Edits to a Minibinder at the Strand-and-Helix Surface of IcmL

The surface considered here sets a mixed chemical problem. Greasy and aromatic side chains on exposed strands call for nonpolar cover, yet acidic residues on a neighbouring helix and loop, and basic ones among the strands, call for opposite charge. A binder must satisfy both demands at once. The target is IcmL (DotI) from Legionella, a component of the Dot/Icm type IV secretion system. All structures and all gains, losses and neutral results below are computed estimates, not measurements.

Target, IcmL (DotI): MINYLQKLLLVCFLLPTFCNASNEQVLNWTQQTLLKTLTLNYKNLDNQLESVKPNYTPEAWEDLRSFLGDKFVAIRDNQLVLHPTAIKTRQLIVQQGFENIIYWRVNQGIKVPELNLNLYFSAVVVKSNKPSYLIQSLTVTKESIN
Starting binder, 84 residues: SEERRRLLGIINEIIEVFHDPLEIVVLYFIHMKGEDEARKFFIRVLRRLSPELKEASLELLEEAFDEFLPRIRRERAERRRRQR

Predicted structure:
């Protein structure tokens, strides 16, 4: 009787500590991945996009490319070098899916002054082996700065 | 048949309630382990969530997966068009 209760208490102590470490890692990883994705230089655009592509599922990559379509033309035509910055407020929603598969919804805004845009991303993030996380789904709301 | 219609109704109700977590985990399995493992996952979950589906034919449950996967792919494609 007491052994069962002791095992239950031990599991409860471990779960909150583990979840907190993963949450911070996911938030930081997602922010840095989005910043890297948007840190684009017209001189090296294709290589830069190829370098970040492995952080996305093929479907999420297509979401991103569809969203940014005309912005790539603007970067090339106006010879832009982007300096994105993270908007300070961010949200994380932790969800336990079926069969103990955990996924995260991360809401993160990125300011891109050279495009005159604030970009508000909603990303579904999952655990992966290489890279350690993966953006599985991406939606974006654009807001003009001016 | 009447039984088939009833079981499809239960499947559709489960999919309506759990659409987002089913989509996310199905796509996770497709990416990490392949479509066969995603199909097996989908069937296991339907059988676990409903006693009536526990004994449902494999054919019925595979048909439900074969309708679900193209539907979520169409929903994503449509979402992309709206965001362009």
């Amino acid at each position: 009787m007491i052994n069962y209760l002791q095992k239950l208490l031990l599991v409860c102590f471990l779960l909150p500590t583990f979840c907190n470490a993963s949450n911070e890692q996911v938030l930081n990883w997602t922010q840095q991945t989005l910043l890297k994705t948007l840190t684009l230089n017209y001189k090296n655009l294709d290589n830069q996009l190829e370098s970040v592509k492995p952080n996305y599922t093929p479907e999420a990559w297509e979401d991103l490319r569809s969203f940014l379509g005309d912005k790539f033309v603007a970067i090339r035509d106006n010879q832009l070098v982007l300096h994105p910055t993270a908007i300070k407020t961010r949200q994380l929603i932790v969800q336990q899916g079926f069969e103990n598969i955990i996924y995260w919804r991360v809401n993160q805004g990125i300011k891109v002054p050279e495009l005159n845009l604030n970009l508000y991303f909603s990303a579904v993030v999952v655990k992966s082996n290489k890279p350690s996380y993966l953006i599985q789904s991406l939606t974006v709301t654009k807001e003009s700065i001016n | 048949s009447e039984e088939r219609r009833r079981l499809l109704g239960i499947i559709n109700e489960i999919i309506e309630v759990f659409h987002d977590p089913l989509e996310i985990v199905v796509l996770y399995f497709i990416h990490m382990k392949g479509e066969d493992e995603a199909r097996k996952f989908f069937i296991r979950v339907l059988r676990r969530l409903s006693p009536e589906l526990k004994e449902a034919s494999l054919e019925l449950l595979e048909e439900a997966f074969d309708e679900f996967l193209p539907r979520i792919r169409r929903e994503r494609a449509e979402r992309r068009r709206r965001q362009r």

In the starting model, binder helix 1 lies across the target's strands. Its Phe18, Pro21 and Leu22 cover target Phe98, Ile24 meets Tyr103 and Val124, and Val25, Tyr28 and Phe29 reach Ile101. Helix 2 adds Phe41, Val45 and Leu49 near Phe98, with Arg44 paired to Glu99. On helix 4, Arg76 and Arg80 face the acidic target residues Glu62 and Asp63.

1. Ile24→Phe/Arg76→Lys/Arg79→Met in the binder is predicted to weaken binding to the target greatly, so the starting design is kept. Ile24 had touched Tyr103 and Val124, and Arg76 had paired with Asp63, while Arg79 made only marginal contact. The model no longer places the complex with confidence, so there are no new contacts to compare. The three edits cannot be separated, and the cause stays open.

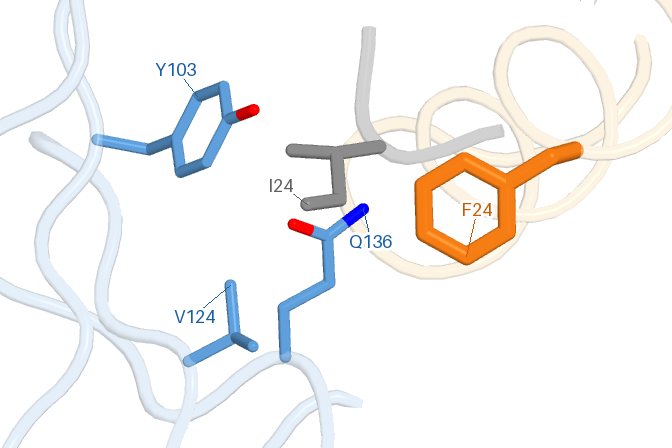
Close-up of binder Ile24→Phe, laid onto the earlier design's pose, with the old side chain gray, the new one orange and target residues Tyr103, Val124 and Gln136 blue. Here and below, any dashes link polar atoms that lie close in one sampled model; the text goes by what most predictions agree on, which may be fewer bonds.

2. Variant Glu23→Arg is predicted to be affinity-preserving, and the best design so far stands. On helix 1, Glu23 had only a slight contact with target Gln136; the new arginine sits close to target Arg105, a like charge. Elsewhere, binder Arg79 gains a salt bridge with Asp63 while Arg80 loses one with Glu62. These small changes in charge pairing may roughly cancel.

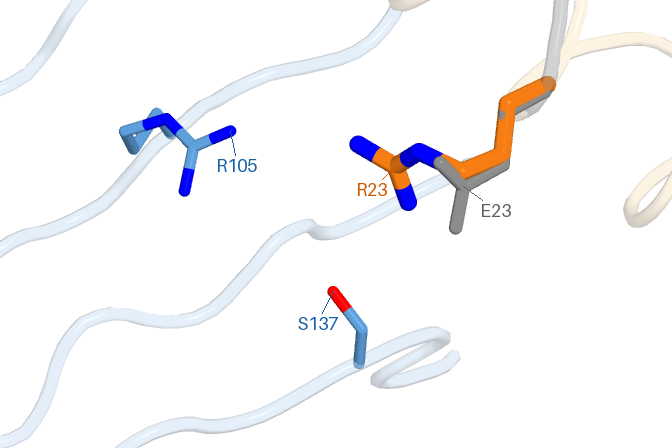
Close-up of binder Glu23→Arg with target residues Arg105 and Ser137.

3. For the candidate Tyr28→Arg, the computed binding to the target is far weaker than that of the best design so far, and the edit is dropped. Tyr28, in the middle of helix 1, had rested its ring against target Ile101 and Val126. With arginine there, no reliable complex is predicted. A likely reason is that a charged side chain is a poor replacement for an aromatic one against two nonpolar residues.

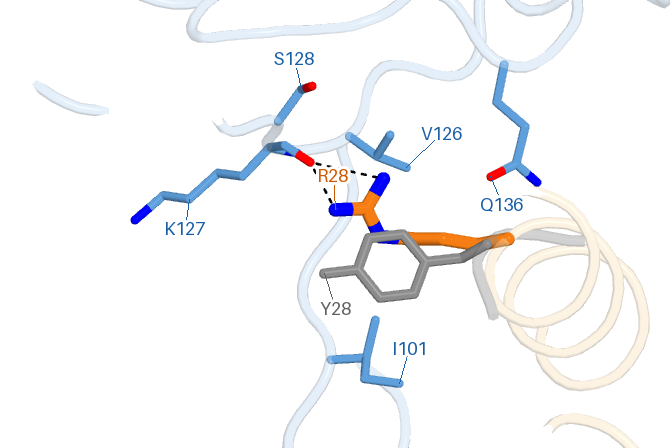
Close-up of binder Tyr28→Arg with target residues Ile101, Val126, Lys127, Ser128 and Gln136.

4. If Leu22→Gln/Glu23→Gln/Arg80→Lys is engineered into this binder, the target is expected to find it a much looser partner; none of the three is kept. Leu22 had covered Phe98, Glu23 had little contact, and Arg80 had held Glu62 and Asp63 by charge and the backbone of Glu59 by a hydrogen bond. The modelled complex loses its definition. Polar glutamine in place of leucine against Phe98 may contribute, but the lysine cannot be ruled out.

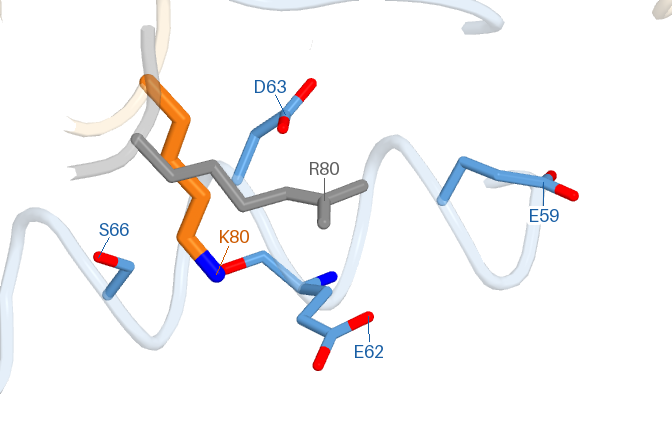
Close-up of binder Arg80→Lys, laid onto the earlier design's pose, with target residues Glu59, Glu62, Asp63 and Ser66.

5. Carrying Pro21→Ala/Tyr28→Asn/Val45→Met, the binder is, by prediction, badly impaired in binding relative to the best design so far, which is retained. Pro21 and Val45 had both touched Phe98, and Tyr28 had covered Ile101 and Val126. Again no trustworthy pose emerges. Losing the aromatic ring at position 28 is a plausible contributor, in keeping with the arginine candidate, though the other two edits may share in the loss.

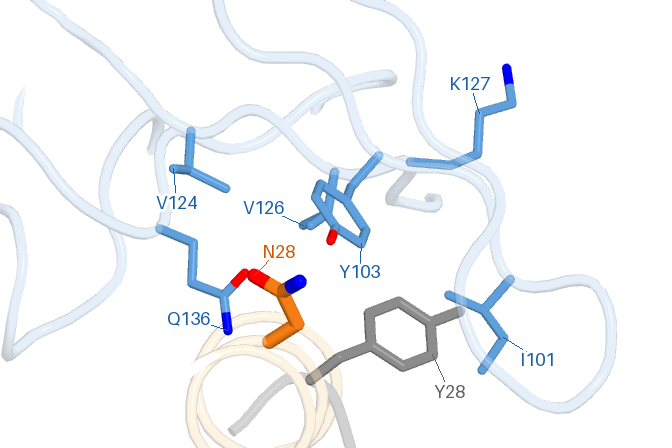
Close-up of binder Tyr28→Asn, laid onto the earlier design's pose, with target residues Ile101, Tyr103, Val124, Val126, Lys127 and Gln136.

6. Phe41→Met in the binder is predicted to strengthen binding to the target, and it is carried forward as the new best design. Phe41, on helix 2, had touched Phe98 and Glu99; Met41 keeps only Glu99. Around it, Val25 now meets Phe98, Phe29 meets Glu99, and Tyr28 hydrogen-bonds to the backbone of Lys127. Methionine's slimmer, flexible side chain may let these neighbours settle better. As a single edit, it earns the whole predicted gain.

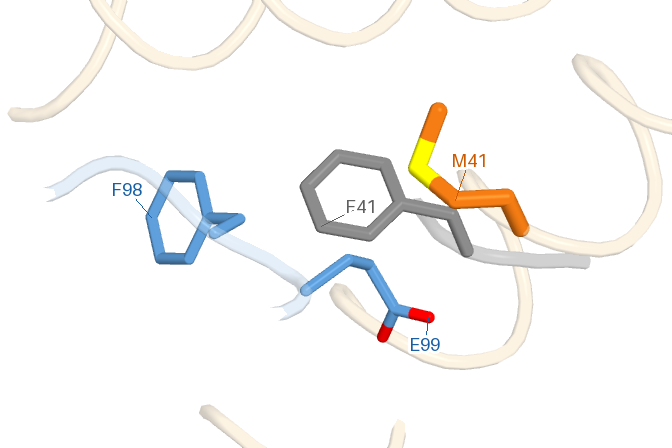
Close-up of binder Phe41→Met with target residues Phe98 and Glu99.

7. Variant Val25→Phe/His31→Tyr/Met32→Glu is predicted to be strongly affinity-lowering, and the best design so far is unchanged. The new Phe25 touches Phe98, Glu99 and Ile101, where valine met only Phe98, and Tyr31 adds Pro58 to the contacts with Thr57 and Leu134. Glu32, however, largely gives up methionine's contacts with Ser128 and Asn129, and Phe29 loses Glu99. More contact at two positions does not rescue the candidate, and the contacts do not show which edit is responsible.

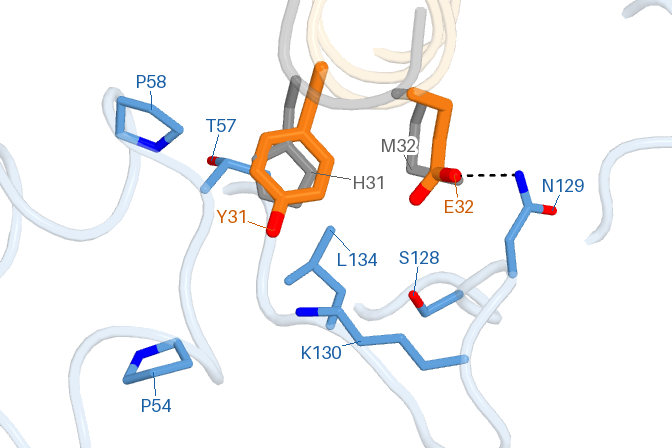
Close-up of binder His31→Tyr/Met32→Glu with target residues Pro54, Thr57, Pro58, Ser128, Asn129, Lys130 and Leu134.

8. For the Val25→Ile/His31→Gln/Arg76→Leu candidate, binding to the target is modelled as far weaker than for the best design so far, so all three edits are set aside. Ile25 reaches Ile101 as well as Phe98, while Gln31 keeps Thr57 but loses Leu134. At position 76, leucine gives up the salt bridge with Asp63 and the hydrogen bond to the backbone of Gln136. That uncompensated loss of charge pairing may matter most, though the grouping prevents proof.

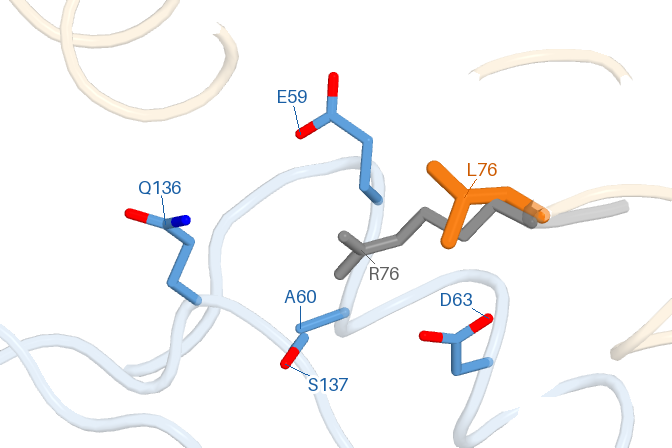
Close-up of binder Arg76→Leu with target residues Glu59, Ala60, Asp63, Gln136 and Ser137.

9. If Pro21→Glu/Phe29→Tyr/Arg48→Glu is engineered into this binder, the target is expected to find it an unchanged partner, and the best design so far is kept. Glu21 still lies against Phe98. Tyr29 retains the contact with Glu99 and adds a hydrogen bond to it, whereas Glu48 loses arginine's salt bridge with that same residue. The new hydrogen bond may offset the lost charge pair.

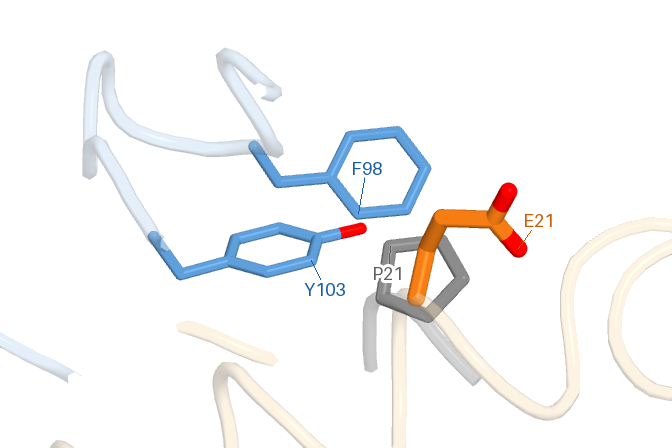
Close-up of binder Pro21→Glu with target residues Phe98 and Tyr103.

10. Carrying Ile24→Tyr, the binder is predicted to be unchanged in binding relative to the best design so far, and isoleucine stays. Tyr24 keeps the contacts with Tyr103 and Val124 and adds a hydrogen bond to Arg105. Against this, Tyr28 loses its hydrogen bond to the backbone of Lys127, and Met32 loses Ser128 and Asn129. A local polar gain seems to be paid for further along helix 1.

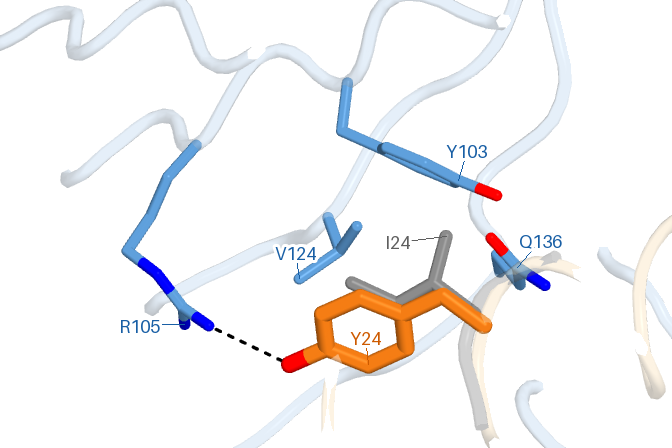
Close-up of binder Ile24→Tyr with target residues Tyr103, Arg105, Val124 and Gln136.

11. Val25→Tyr/Met32→Glu/Gln83→Asn in the binder is predicted to weaken binding to the target greatly, and nothing is carried forward. Tyr25 gains Ile101 and a hydrogen bond to Glu99, but Phe29 and Val45 both lose Glu99. Glu32 again has little contact, and Asn83 exchanges a hydrogen bond to the backbone of Val140 for contact with Phe67. New contacts with target Ile2 and Lys7 suggest that the binder has shifted. A bulky residue at 25 may disturb its neighbours, but the edits are not separable.

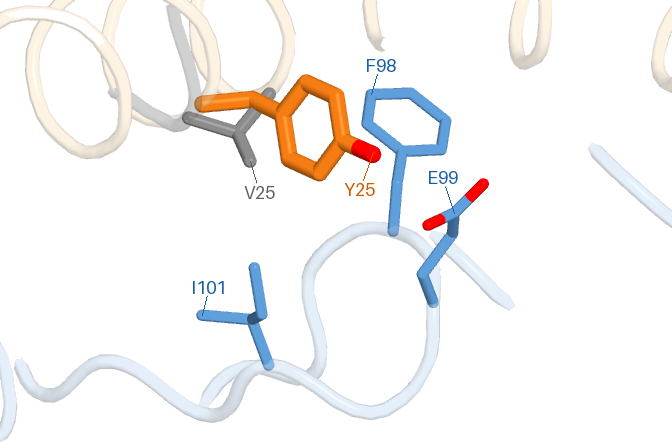
Close-up of binder Val25→Tyr, with the old binder laid onto the new pose, and target residues Phe98, Glu99 and Ile101.

12. Variant Pro21→Glu/Val25→Ser/His31→Asn is predicted to be affinity-enhancing, and all three edits enter the new best design. Glu21 still touches Phe98. Ser25 does too, and its side chain hydrogen-bonds to the Phe98 backbone. Asn31 keeps Thr57 but gives up Leu134, while Gln83 gains Phe67. Serine's small, polar side chain may suit the strand edge by adding that hydrogen bond without bulk, though credit for the gain belongs to the group.

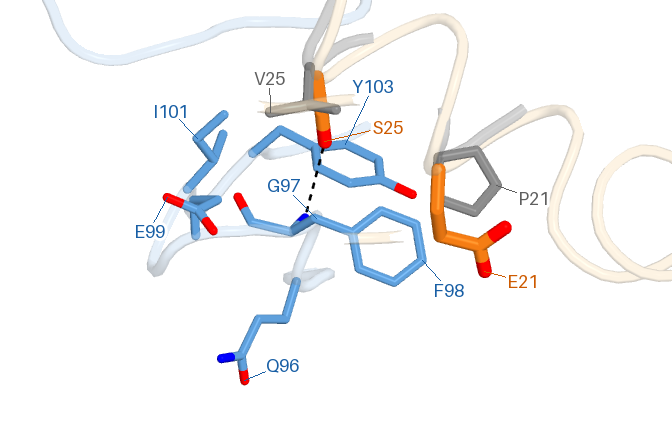
Close-up of binder Pro21→Glu/Val25→Ser with target residues Gln96, Gly97, Phe98, Glu99, Ile101 and Tyr103.

13. For the Arg76→Tyr candidate, the computed binding to the target is as strong as that of the best design so far, which therefore stands. Tyr76 still touches Glu59 and Ser137 but loses the salt bridge with Asp63 and the hydrogen bond to the Gln136 backbone. Nearby, Arg79 forms its own salt bridge with Asp63 and contacts Thr139. This replacement positive charge may explain why the loss is tolerated.

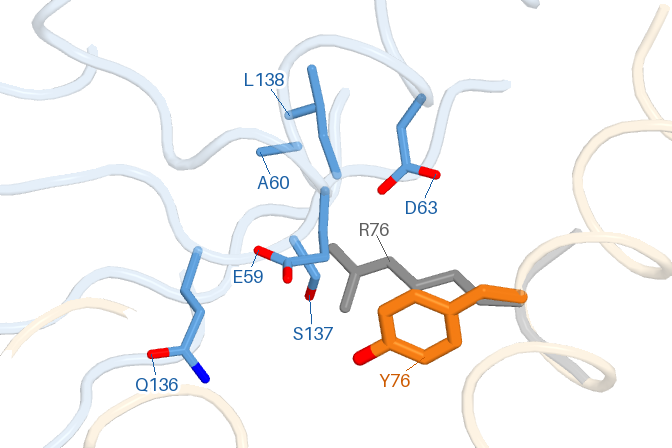
Close-up of binder Arg76→Tyr with target residues Glu59, Ala60, Asp63, Gln136, Ser137 and Leu138.

14. If Asp20→Glu/Arg44→Phe/Arg48→Asp is engineered into this binder, the target is expected to find it a much looser partner, and the edits are discarded. Asp20 had paired with target Arg105, and Arg44 and Arg48 had both paired with Glu99. No dependable pose is predicted for the candidate. Removing both positive charges facing Glu99, and placing a negative one there, is a likely contributor; the part played by Glu20 is unknown.

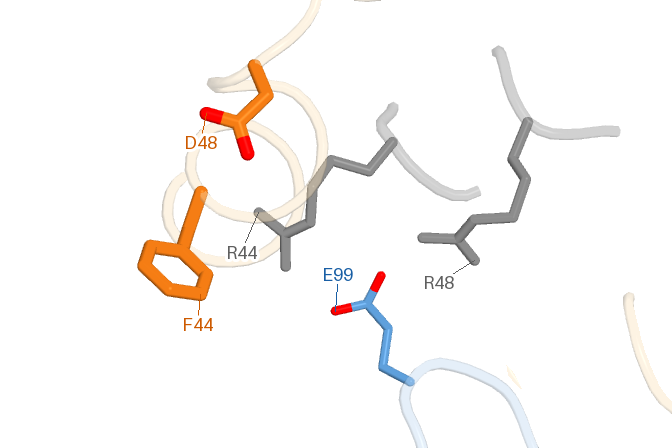
Close-up of binder Arg44→Phe/Arg48→Asp, laid onto the earlier design's pose, with target residue Glu99.

15. Carrying Phe18→Met/Arg44→Tyr/Gln83→Met, the binder is predicted to be unchanged in binding relative to the best design so far, and the edits are not adopted. Met18 still covers Phe98. Tyr44 keeps contact with Glu99 without the salt bridge, and Met83 holds Thr139 while trading Phe67 for Asp63. With Arg48 still present, one positive charge near Glu99 may be enough.

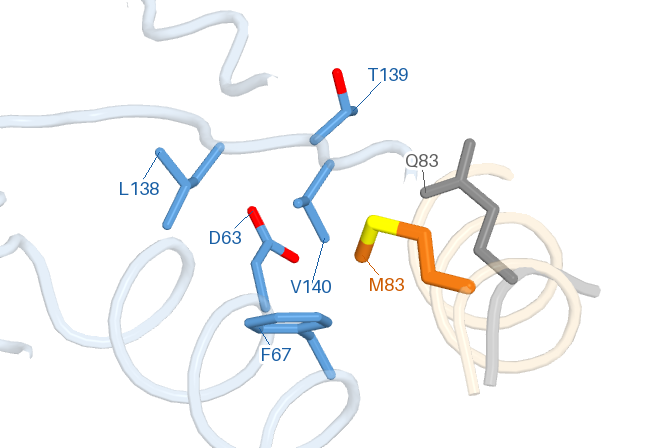
Close-up of binder Gln83→Met with target residues Asp63, Phe67, Leu138, Thr139 and Val140.

16. Phe18→Met/Ile24→Tyr/Tyr28→Trp in the binder is predicted to weaken binding to the target greatly, and the best design so far stays in place. Met18 keeps Phe98, and Tyr24 adds a hydrogen bond to Arg105. Trp28 still touches Ile101 and Val126, but the backbone hydrogen bond from position 28 to Gln136 is gone, and Arg76 loses several contacts. Since methionine at 18 and tyrosine at 24 each appear in neutral candidates, the larger tryptophan is the likelier cause, though a combined effect remains possible.

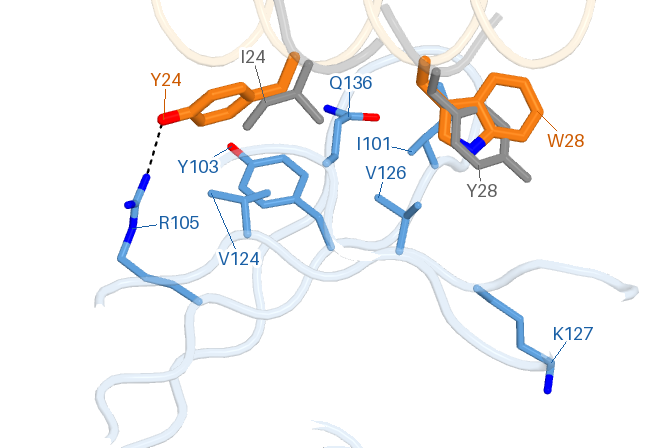
Close-up of binder Ile24→Tyr/Tyr28→Trp with target residues Ile101, Tyr103, Arg105, Val124, Val126, Lys127 and Gln136.

The overall best is thus the starting binder with Pro21→Glu, Val25→Ser, His31→Asn and Phe41→Met. It is predicted to bind far better than the start, through a confidently modelled interface.

Final binder: SEERRRLLGIINEIIEVFHDELEISVLYFINMKGEDEARKMFIRVLRRLSPELKEASLELLEEAFDEFLPRIRRERAERRRRQR

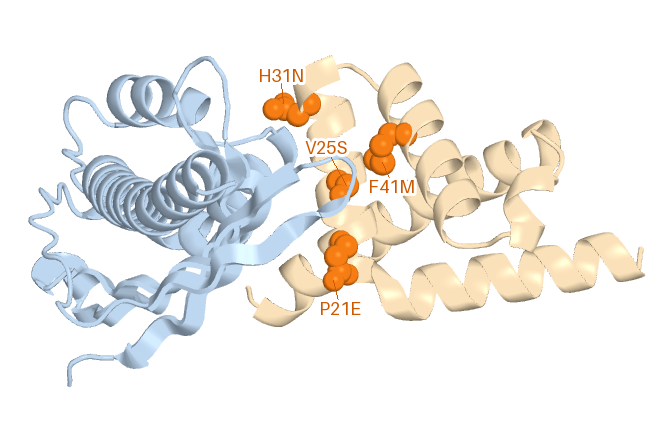
The whole final complex, with the target pale blue, the binder pale orange, and the side chains that differ from the start shown as orange spheres.

What this target wants from a binder, so far as the predictions go, is a nonpolar helix 1 with polar touches at chosen points. Position 28 favors tyrosine against Ile101 and Val126: arginine alone fails there, and asparagine and tryptophan appear only in losing groups. Position 24 accepts isoleucine or tyrosine. Around Phe98, the predictions favor leucine at 22 and phenylalanine or methionine at 18, while glutamate is tolerated at 21. Position 25 seems to prefer a small side chain, serine above all, and bulkier ones are best avoided, although every edit there came in a group. Methionine at 41 is the clearest single improvement.

Charge matters more as a pattern than residue by residue. The predictions favor keeping at least one arginine, at 44 or 48, facing Glu99, and a positive charge near Asp63, whether from 76 or 79. Arg80, with its many contacts on the acidic helix, is prudent to keep, though its value is never isolated. Glutamate at 32 is suspect, having appeared only in losing groups. Finally, added contacts are no guarantee: several candidates gain them locally and are still predicted to bind worse.